# Reshaping a minibinder against a 14-3-3 domain-containing protein

The surface we looked at was a largely helical stretch of a 14-3-3 domain-containing protein from Nematocera, where charged side chains lay among aliphatic and aromatic ones. A 73-residue minibinder covered it with two helices and the loop between them.

The target sequence: MSSVDKEELVQKAKLAEQSERYDDMAQAMKSVTETGVELSNEERNLLSVAYKNVVGARSFIEREAKKIFLAL

The starting binder: PSVEEQLEKVEEFHRAVVEDIEAYRMIARIIERNAGDNEELKELYEEIMEIIELLEKVQEKLEERIEELKEEL

The predicted pose of the binder on its target:
């Protein structure tokens, strides 16, 4: 995590959000949390948006997998 | 499908479920450490814990099914 620039990572997260690449958005915001500096309100909102979408997409897949399992 | 084929598919699914539980626990830790008083992050944490609970029930049922299929071999 050398050469990490928090402002650059936050901008990367915003660009990923615009492209609906929420896995990339979440990775960028995870890297922001790893800088060790307490998150601003904006950064917490970005973290929330990123992981809410990642979790949402994954939970749909897992609900479908449960239906397949119960059909066995 | 044969018992062996059913067992292989159930074991594959079991591995995927275990990996997802681990992934969700990592995400929950990130959210919890950074939530502070942010309501959206607090709500997301609770949602993730509900997903983990559901997956743990699925894991239990898969382990029961695996045991059942192994007895049929």
């Amino acid at each position: 995590m050398s050469s990490v620039d928090k402002e650059e990572l936050v901008q990367k997260a915003k660009l990923a959000e615009q492209s609906e690449r929420y896995d990339d958005m979440a990775q960028a915001m995870k890297s922001v949390t790893e800088t060790g500096v307490e998150l601003s309100n904006e950064e917490r909102n970005l973290l929330s948006v990123a992981y809410k979408n990642v979790v949402g997409a994954r939970s749909f897949i897992e609900r479908e997998a449960k239906k397949i399992f119960l059909a066995l | 499908p044969s018992v062996e084929e059913q067992l292989e598919k159930v074991e594959e699914f079991h591995r995927a479920v275990v990996e997802d539980i681990e992934a969700y626990r990592m995400i929950a830790r990130i959210i919890e450490r950074n939530a502070g008083d942010n309501e959206e992050l607090k709500e997301l944490y609770e949602e993730i814990m509900e997903i983990i609970e559901l997956l743990e029930k699925v894991q239990e049922k898969l382990e029961e099914r695996i045991e059942e299929l192994k007895e049929e071999l």

Every structure and binding outcome here came from computer prediction, with nothing measured at the bench. A script chose the binder mutations, and each mutant was compared with the parent sequence, meaning the best design up to that point.

## p.Phe13Ile/p.Leu41Asn/p.Leu62Phe

This mutant appeared, in the prediction, to impair binding severely. In the parent sequence, Phe13 and Leu62 lay against target Phe69, while Leu41, early in the second helix, nestled among target Arg44, Leu47 and Ser48. Polar asparagine probably suited that spot poorly, but the mutant could not be placed reliably, so we had no new contacts to inspect.

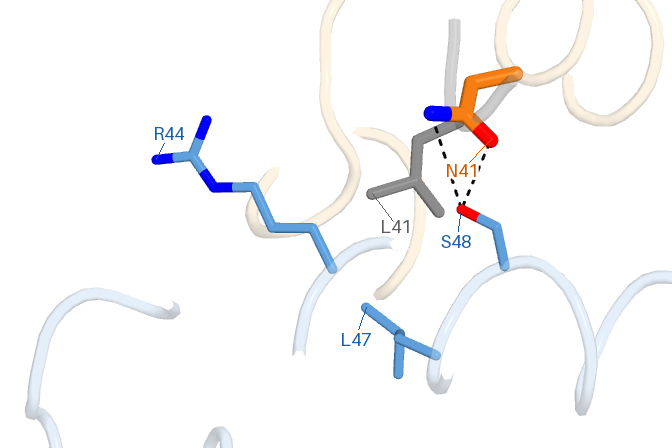
Here p.Leu41Asn is shown beside target Arg44, Leu47 and Ser48, with the old side chain gray, the new one orange and target residues blue. Throughout, dashed lines are the polar contacts of just the one model drawn; some don't hold up in repeat predictions, and the text doesn't count them.

## p.Asp20Asn/p.Ile27Gln/p.Glu40Met

The model suggested that these mutations left affinity far lower than before. Asp20, in the first helix, had formed a salt bridge with target Arg58, which neutral asparagine only grazed. Gln27 still met target Tyr51, though with a polar group where isoleucine had offered hydrocarbon. Met40 settled against target Ser48, while binder Ile31 lost target Leu47. The missing charge and the added polarity were both plausible costs.

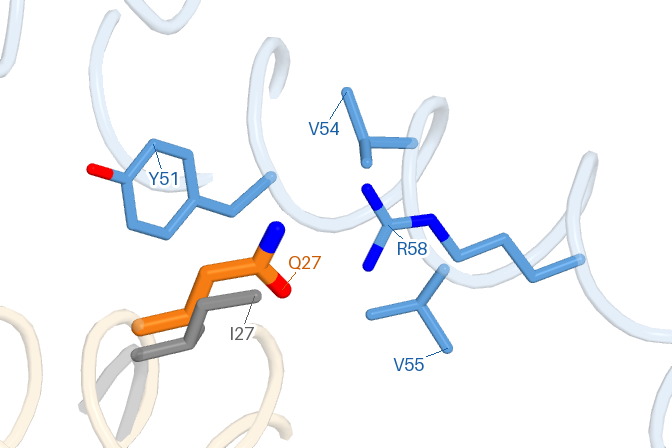
This view shows p.Ile27Gln with target Tyr51, Val54, Val55 and Arg58.

## p.Ala35Gly/p.Leu41Gly/p.Arg65Pro

According to the structural model, this trio sharply decreased binding, and no dependable complex emerged. Ala35, in the loop, had only brushed target Arg44, and Arg65 had no lasting contact. Glycine removed the whole Leu41 side chain from its target cleft, while proline may have disrupted the second helix.

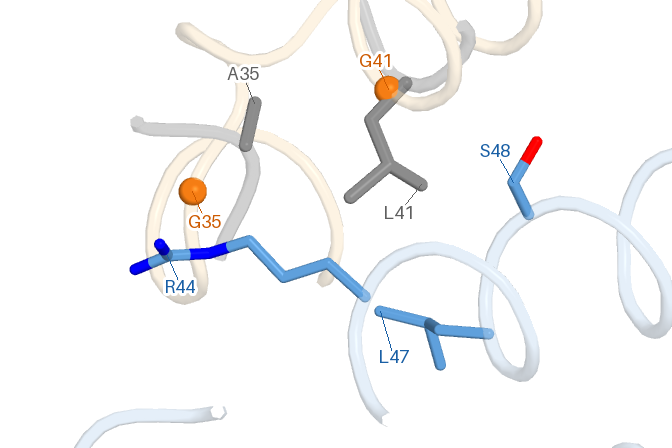
The mutations p.Leu41Gly and p.Ala35Gly are overlaid on the earlier design's pose, near target Arg44, Leu47 and Ser48.

## p.Ile27Met/p.Asn38His/p.Leu41Asp/p.Arg65Val

This combination appeared to impair predicted binding badly, leaving its position on the target uncertain. Ile27 had rested on target Tyr51, and the loop's Asn38 had hydrogen-bonded to target Asn45. Aspartate at binder position 41 might have seemed a partner for target Arg44, but it also put a charge beside target Leu47, a likely penalty.

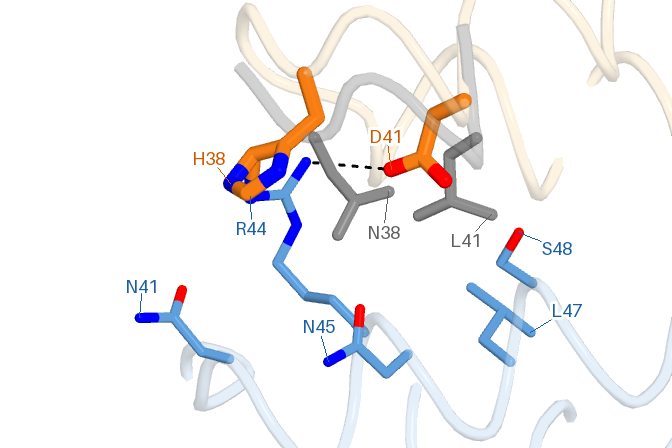
Here p.Leu41Asp and p.Asn38His appear with target Asn41, Arg44, Asn45, Leu47 and Ser48.

## p.Asp20Asn/p.Ile30Gly/p.Leu44Arg/p.Leu55Lys

The model suggested that this set left affinity much lower, with no trustworthy pose. Besides neutralizing Asp20, it removed Ile30 from target Lys30 and Tyr51, and replaced Leu55, which had touched target Glu62. Leu44 had lain against target Tyr51, Lys52 and Val55, where arginine may have been too long or repelled by the lysine.

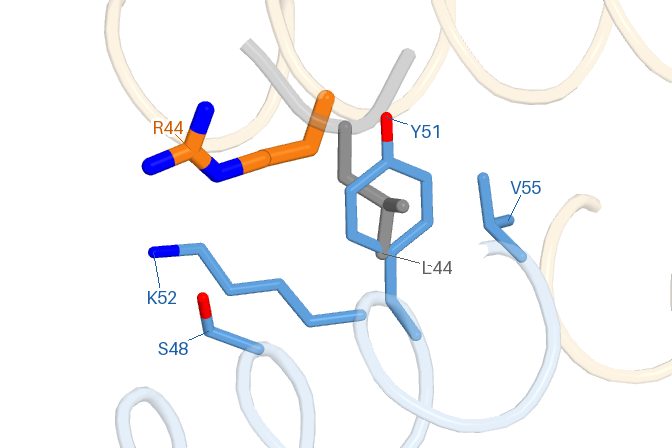
This close-up places p.Leu44Arg among target Ser48, Tyr51, Lys52 and Val55.

## p.Leu54Phe/p.Arg65His

According to the structural model, this pair increased binding, and the mutant became the parent sequence. Leu54, in the second helix, had leaned on target Lys66; phenylalanine reached target Ala65 and Phe69 as well. Binder Val58 also gained target Phe69, though Leu44 lost target Val55. Since His65, like the arginine, made no steady contact, the broad aromatic ring was the likelier explanation, although it was never tested alone.

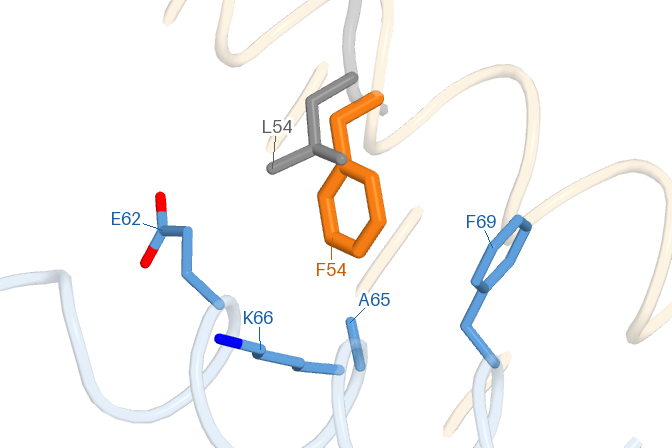
Here p.Leu54Phe is drawn with target Glu62, Ala65, Lys66 and Phe69.

## p.Ile27His/p.Ile31Leu

These mutations appeared to impair modelled binding greatly. Locally, little looked amiss: His27 stayed on target Tyr51 and added a hydrogen bond, and Leu31 kept isoleucine's contacts with target Leu47 and Tyr51. Farther along, however, Asp20 lost its salt bridge to target Arg58, and Tyr24 lost its hold on target Val55 and Glu62. The first helix may have shifted, at a cost that new contacts elsewhere did not repay.

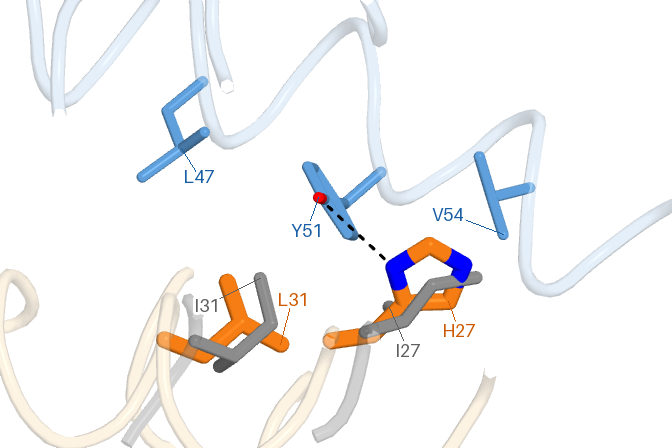
The mutations p.Ile27His and p.Ile31Leu are shown against target Leu47, Tyr51 and Val54.

## p.Ala23Val/p.Ala35Met/p.Glu40Asp

The model suggested that this mutant had higher affinity, so all three mutations were carried forward. Ala23 had scarcely reached target Arg58, whereas the larger valine rested against it. Glu40 had skimmed target Asn45 and Ser48, whereas aspartate formed a salt bridge with target Lys52. Met35, like alanine, hardly met target Arg44. Either new contact could have helped.

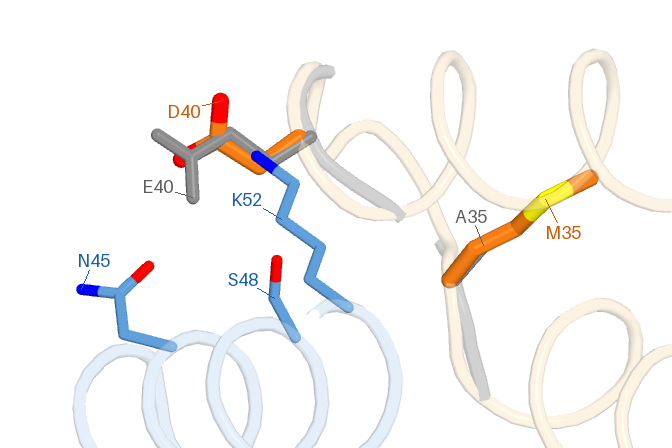
This view shows p.Glu40Asp and p.Ala35Met with target Asn45, Ser48 and Lys52.

## p.Leu41Asp/p.Leu44Val/p.Ile48Trp

According to the structural model, these mutations decreased binding steeply, and no reliable arrangement was found. They altered successive turns of the second helix: a charge replaced Leu41, a shorter residue replaced Leu44 at target Tyr51 and Lys52, and a bulky ring replaced Ile48 at target Val55. Together they probably spoiled a close nonpolar fit.

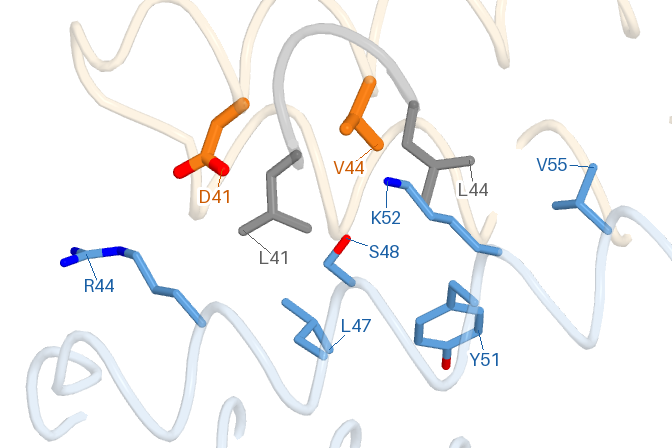
Here p.Leu41Asp and p.Leu44Val are superimposed on the earlier design's pose, with target Arg44, Leu47, Ser48, Tyr51, Lys52 and Val55.

## p.Ile30Arg/p.Glu47Asp/p.Lys61Phe

This mutant appeared to bind far more weakly in the prediction, which could not settle on a pose. Ile30 had touched target Lys30 and Tyr51, so arginine may have brought like charges together. Glu47 had only grazed target Val55. Lys61 had lain along target Phe69 and Leu72, seemingly good company for phenylalanine, but we could not separate its effect.

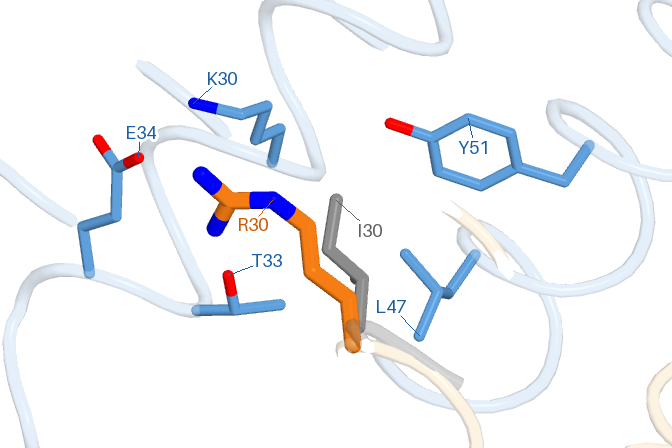
The mutation p.Ile30Arg is laid over the earlier design's pose, beside target Lys30, Thr33, Glu34, Leu47 and Tyr51.

## p.Phe13Tyr/p.Leu44Tyr

The model suggested that these two tyrosines left affinity far lower, without a credible complex. By now Phe13 sat against target Glu64, Ala65 and Ile68, where an added hydroxyl might have lacked room or a partner. A ring replacing Leu44 might equally have crowded target Tyr51 and Lys52.

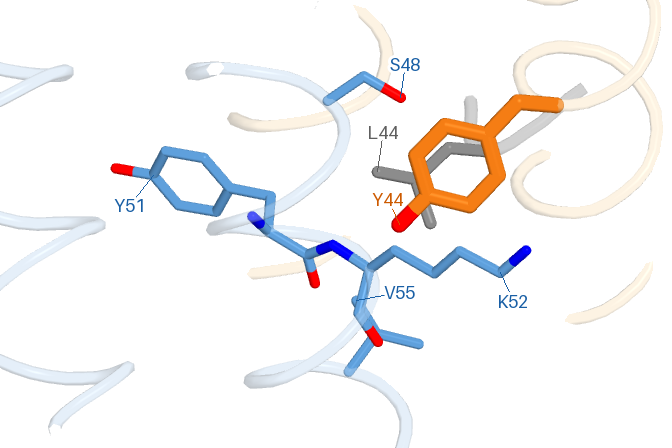
This close-up shows p.Leu44Tyr near target Ser48, Tyr51, Lys52 and Val55.

## p.Asn38His/p.Leu55Ile/p.Leu62Ile

According to the structural model, this set left binding about unchanged, and it was not retained. His38 reproduced asparagine's contact with target Arg44 and its hydrogen bond to target Asn45. Binder position 55 stayed marginal, and position 62 moved from target Ile68 to Phe69. Binder Phe13 and Asp20 shed some packing without evident cost.

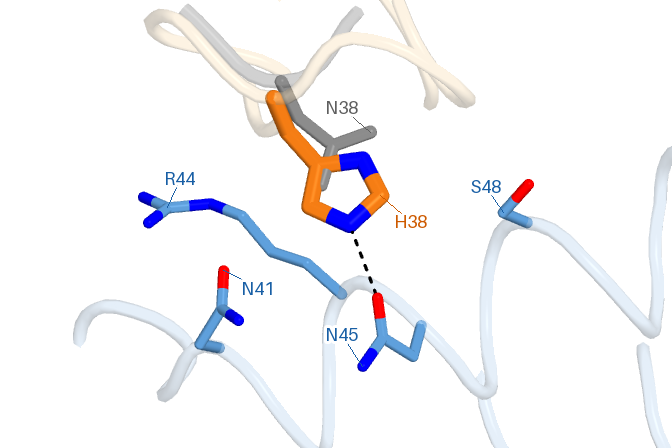
Here p.Asn38His is drawn with target Asn41, Arg44, Asn45 and Ser48.

## p.Ala16Leu/p.Asp20Glu/p.Met26Glu/p.Ile51Lys

These mutations appeared to improve predicted binding and gave us a new parent sequence. Leu16 rested on target Ile61, which alanine had hardly reached. Glu20 kept the salt bridge to target Arg58 without aspartate's close approach to the like-charged target Glu62. Lys51 retained isoleucine's contact with that glutamate, added a salt bridge to it and reached target Val55. Glu26, like methionine, only brushed target Lys30. Better packing and charge matching probably shared the credit.

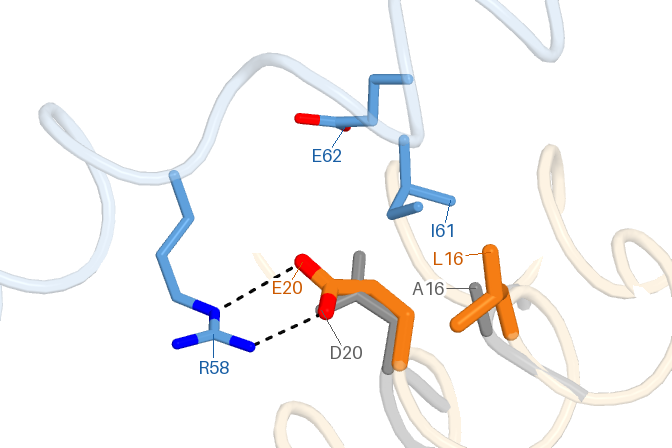
The mutations p.Asp20Glu and p.Ala16Leu appear with target Arg58, Ile61 and Glu62.

## p.Glu64Asn/p.Glu72Met

The model suggested that this pair left affinity roughly where it was, so the parent sequence stayed. Both positions lay late in the second helix and had no persistent target contact before or after. Binder Leu62 picked up target Ile68, to no apparent benefit.

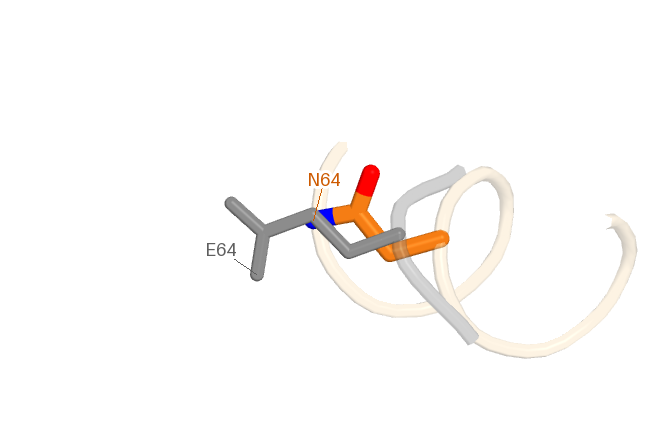
This view shows p.Glu64Asn, with no target residue near enough to draw.

## p.Glu20Val/p.Ile31Val/p.Asp40Asn/p.Leu44Gln

According to the structural model, this combination left binding largely unaffected, and it was set aside. Val20 gave up the salt bridge but lay against target Arg58 and Ile61, and Val31 engaged target Tyr51 more fully than isoleucine had. Asp40 had by now drifted to a glancing contact, so asparagine probably sacrificed little. Gln44 traded leucine's packing on target Tyr51 and Lys52 for hydrogen bonds to target Ser48. Gains and losses may have balanced.

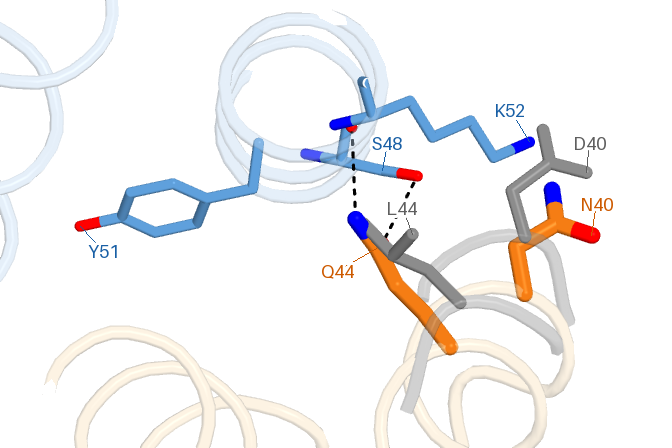
Here p.Leu44Gln and p.Asp40Asn are shown with target Ser48, Tyr51 and Lys52.

## p.Glu20Asp/p.Tyr24Phe/p.Ile30Met/p.Leu41Phe

This mutant appeared to impair computed binding heavily and was dropped. Asp20 kept the salt bridge, Phe41 kept leucine's neighbors, and Met30 exchanged target Lys30 for Leu47 while still touching target Tyr51. Phe24, lacking tyrosine's hydroxyl, lost hydrogen bonds to target Glu62 and the backbone of target Arg58. That was the clearest loss, though the larger ring at binder position 41 may also have fitted poorly.

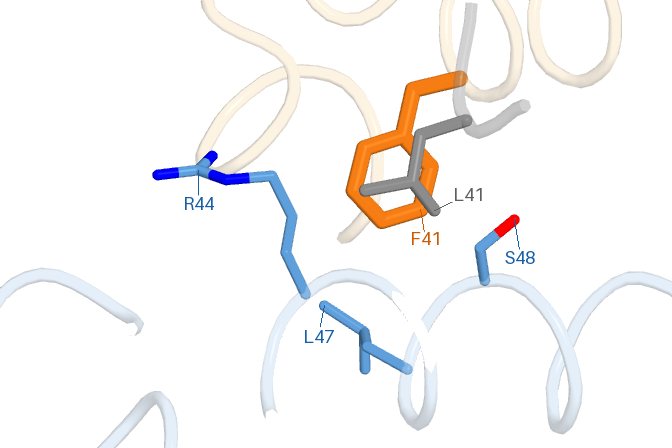
This close-up shows p.Leu41Phe against target Arg44, Leu47 and Ser48.

## The resulting design

The best design came from adding p.Leu54Phe/p.Arg65His, then p.Ala23Val/p.Ala35Met/p.Glu40Asp, then p.Ala16Leu/p.Asp20Glu/p.Met26Glu/p.Ile51Lys. It was predicted to bind far better than the starting binder, with a confidently modelled interface.

Its sequence: PSVEEQLEKVEEFHRLVVEEIEVYREIARIIERNMGDNEDLKELYEEIMEKIEFLEKVQEKLEEHIEELKEEL

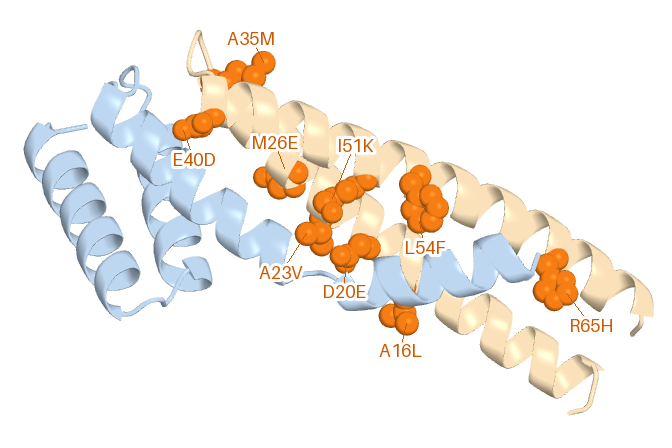
The whole final complex has the target in pale blue, the binder in pale orange and side chains changed from the start as orange spheres.

## What the predictions favored

Because mutations came in groups, these preferences remained inferences. Around target Leu47, Tyr51 and Val55, the predictions favored medium-sized aliphatic side chains: binder Ile27, Ile30, Leu41 and Ile48. Every mutant that altered one of them fared far worse. Binder position 44 accommodated leucine or a hydrogen-bonding glutamine, whereas arginine, valine and tyrosine appeared only in much poorer mutants.

Around target Arg58 and Glu62, they favored Tyr24 with its hydroxyl, Val23 for packing, and complementary charges from Glu20 and Lys51. Valine was tolerated at binder position 20, so that salt bridge seemed replaceable. In the loop, either asparagine or histidine at binder position 38 supplied the hydrogen bond to target Asn45.

Along target Ile61, Ala65, Ile68 and Phe69, they favored broad nonpolar cover from binder Phe13, Leu16, Phe54 and Val58. The changes to avoid were replacing Phe13, removing Tyr24's hydroxyl, and putting charge, glycine or extra bulk into the aliphatic cluster centered on target Leu47 and Tyr51.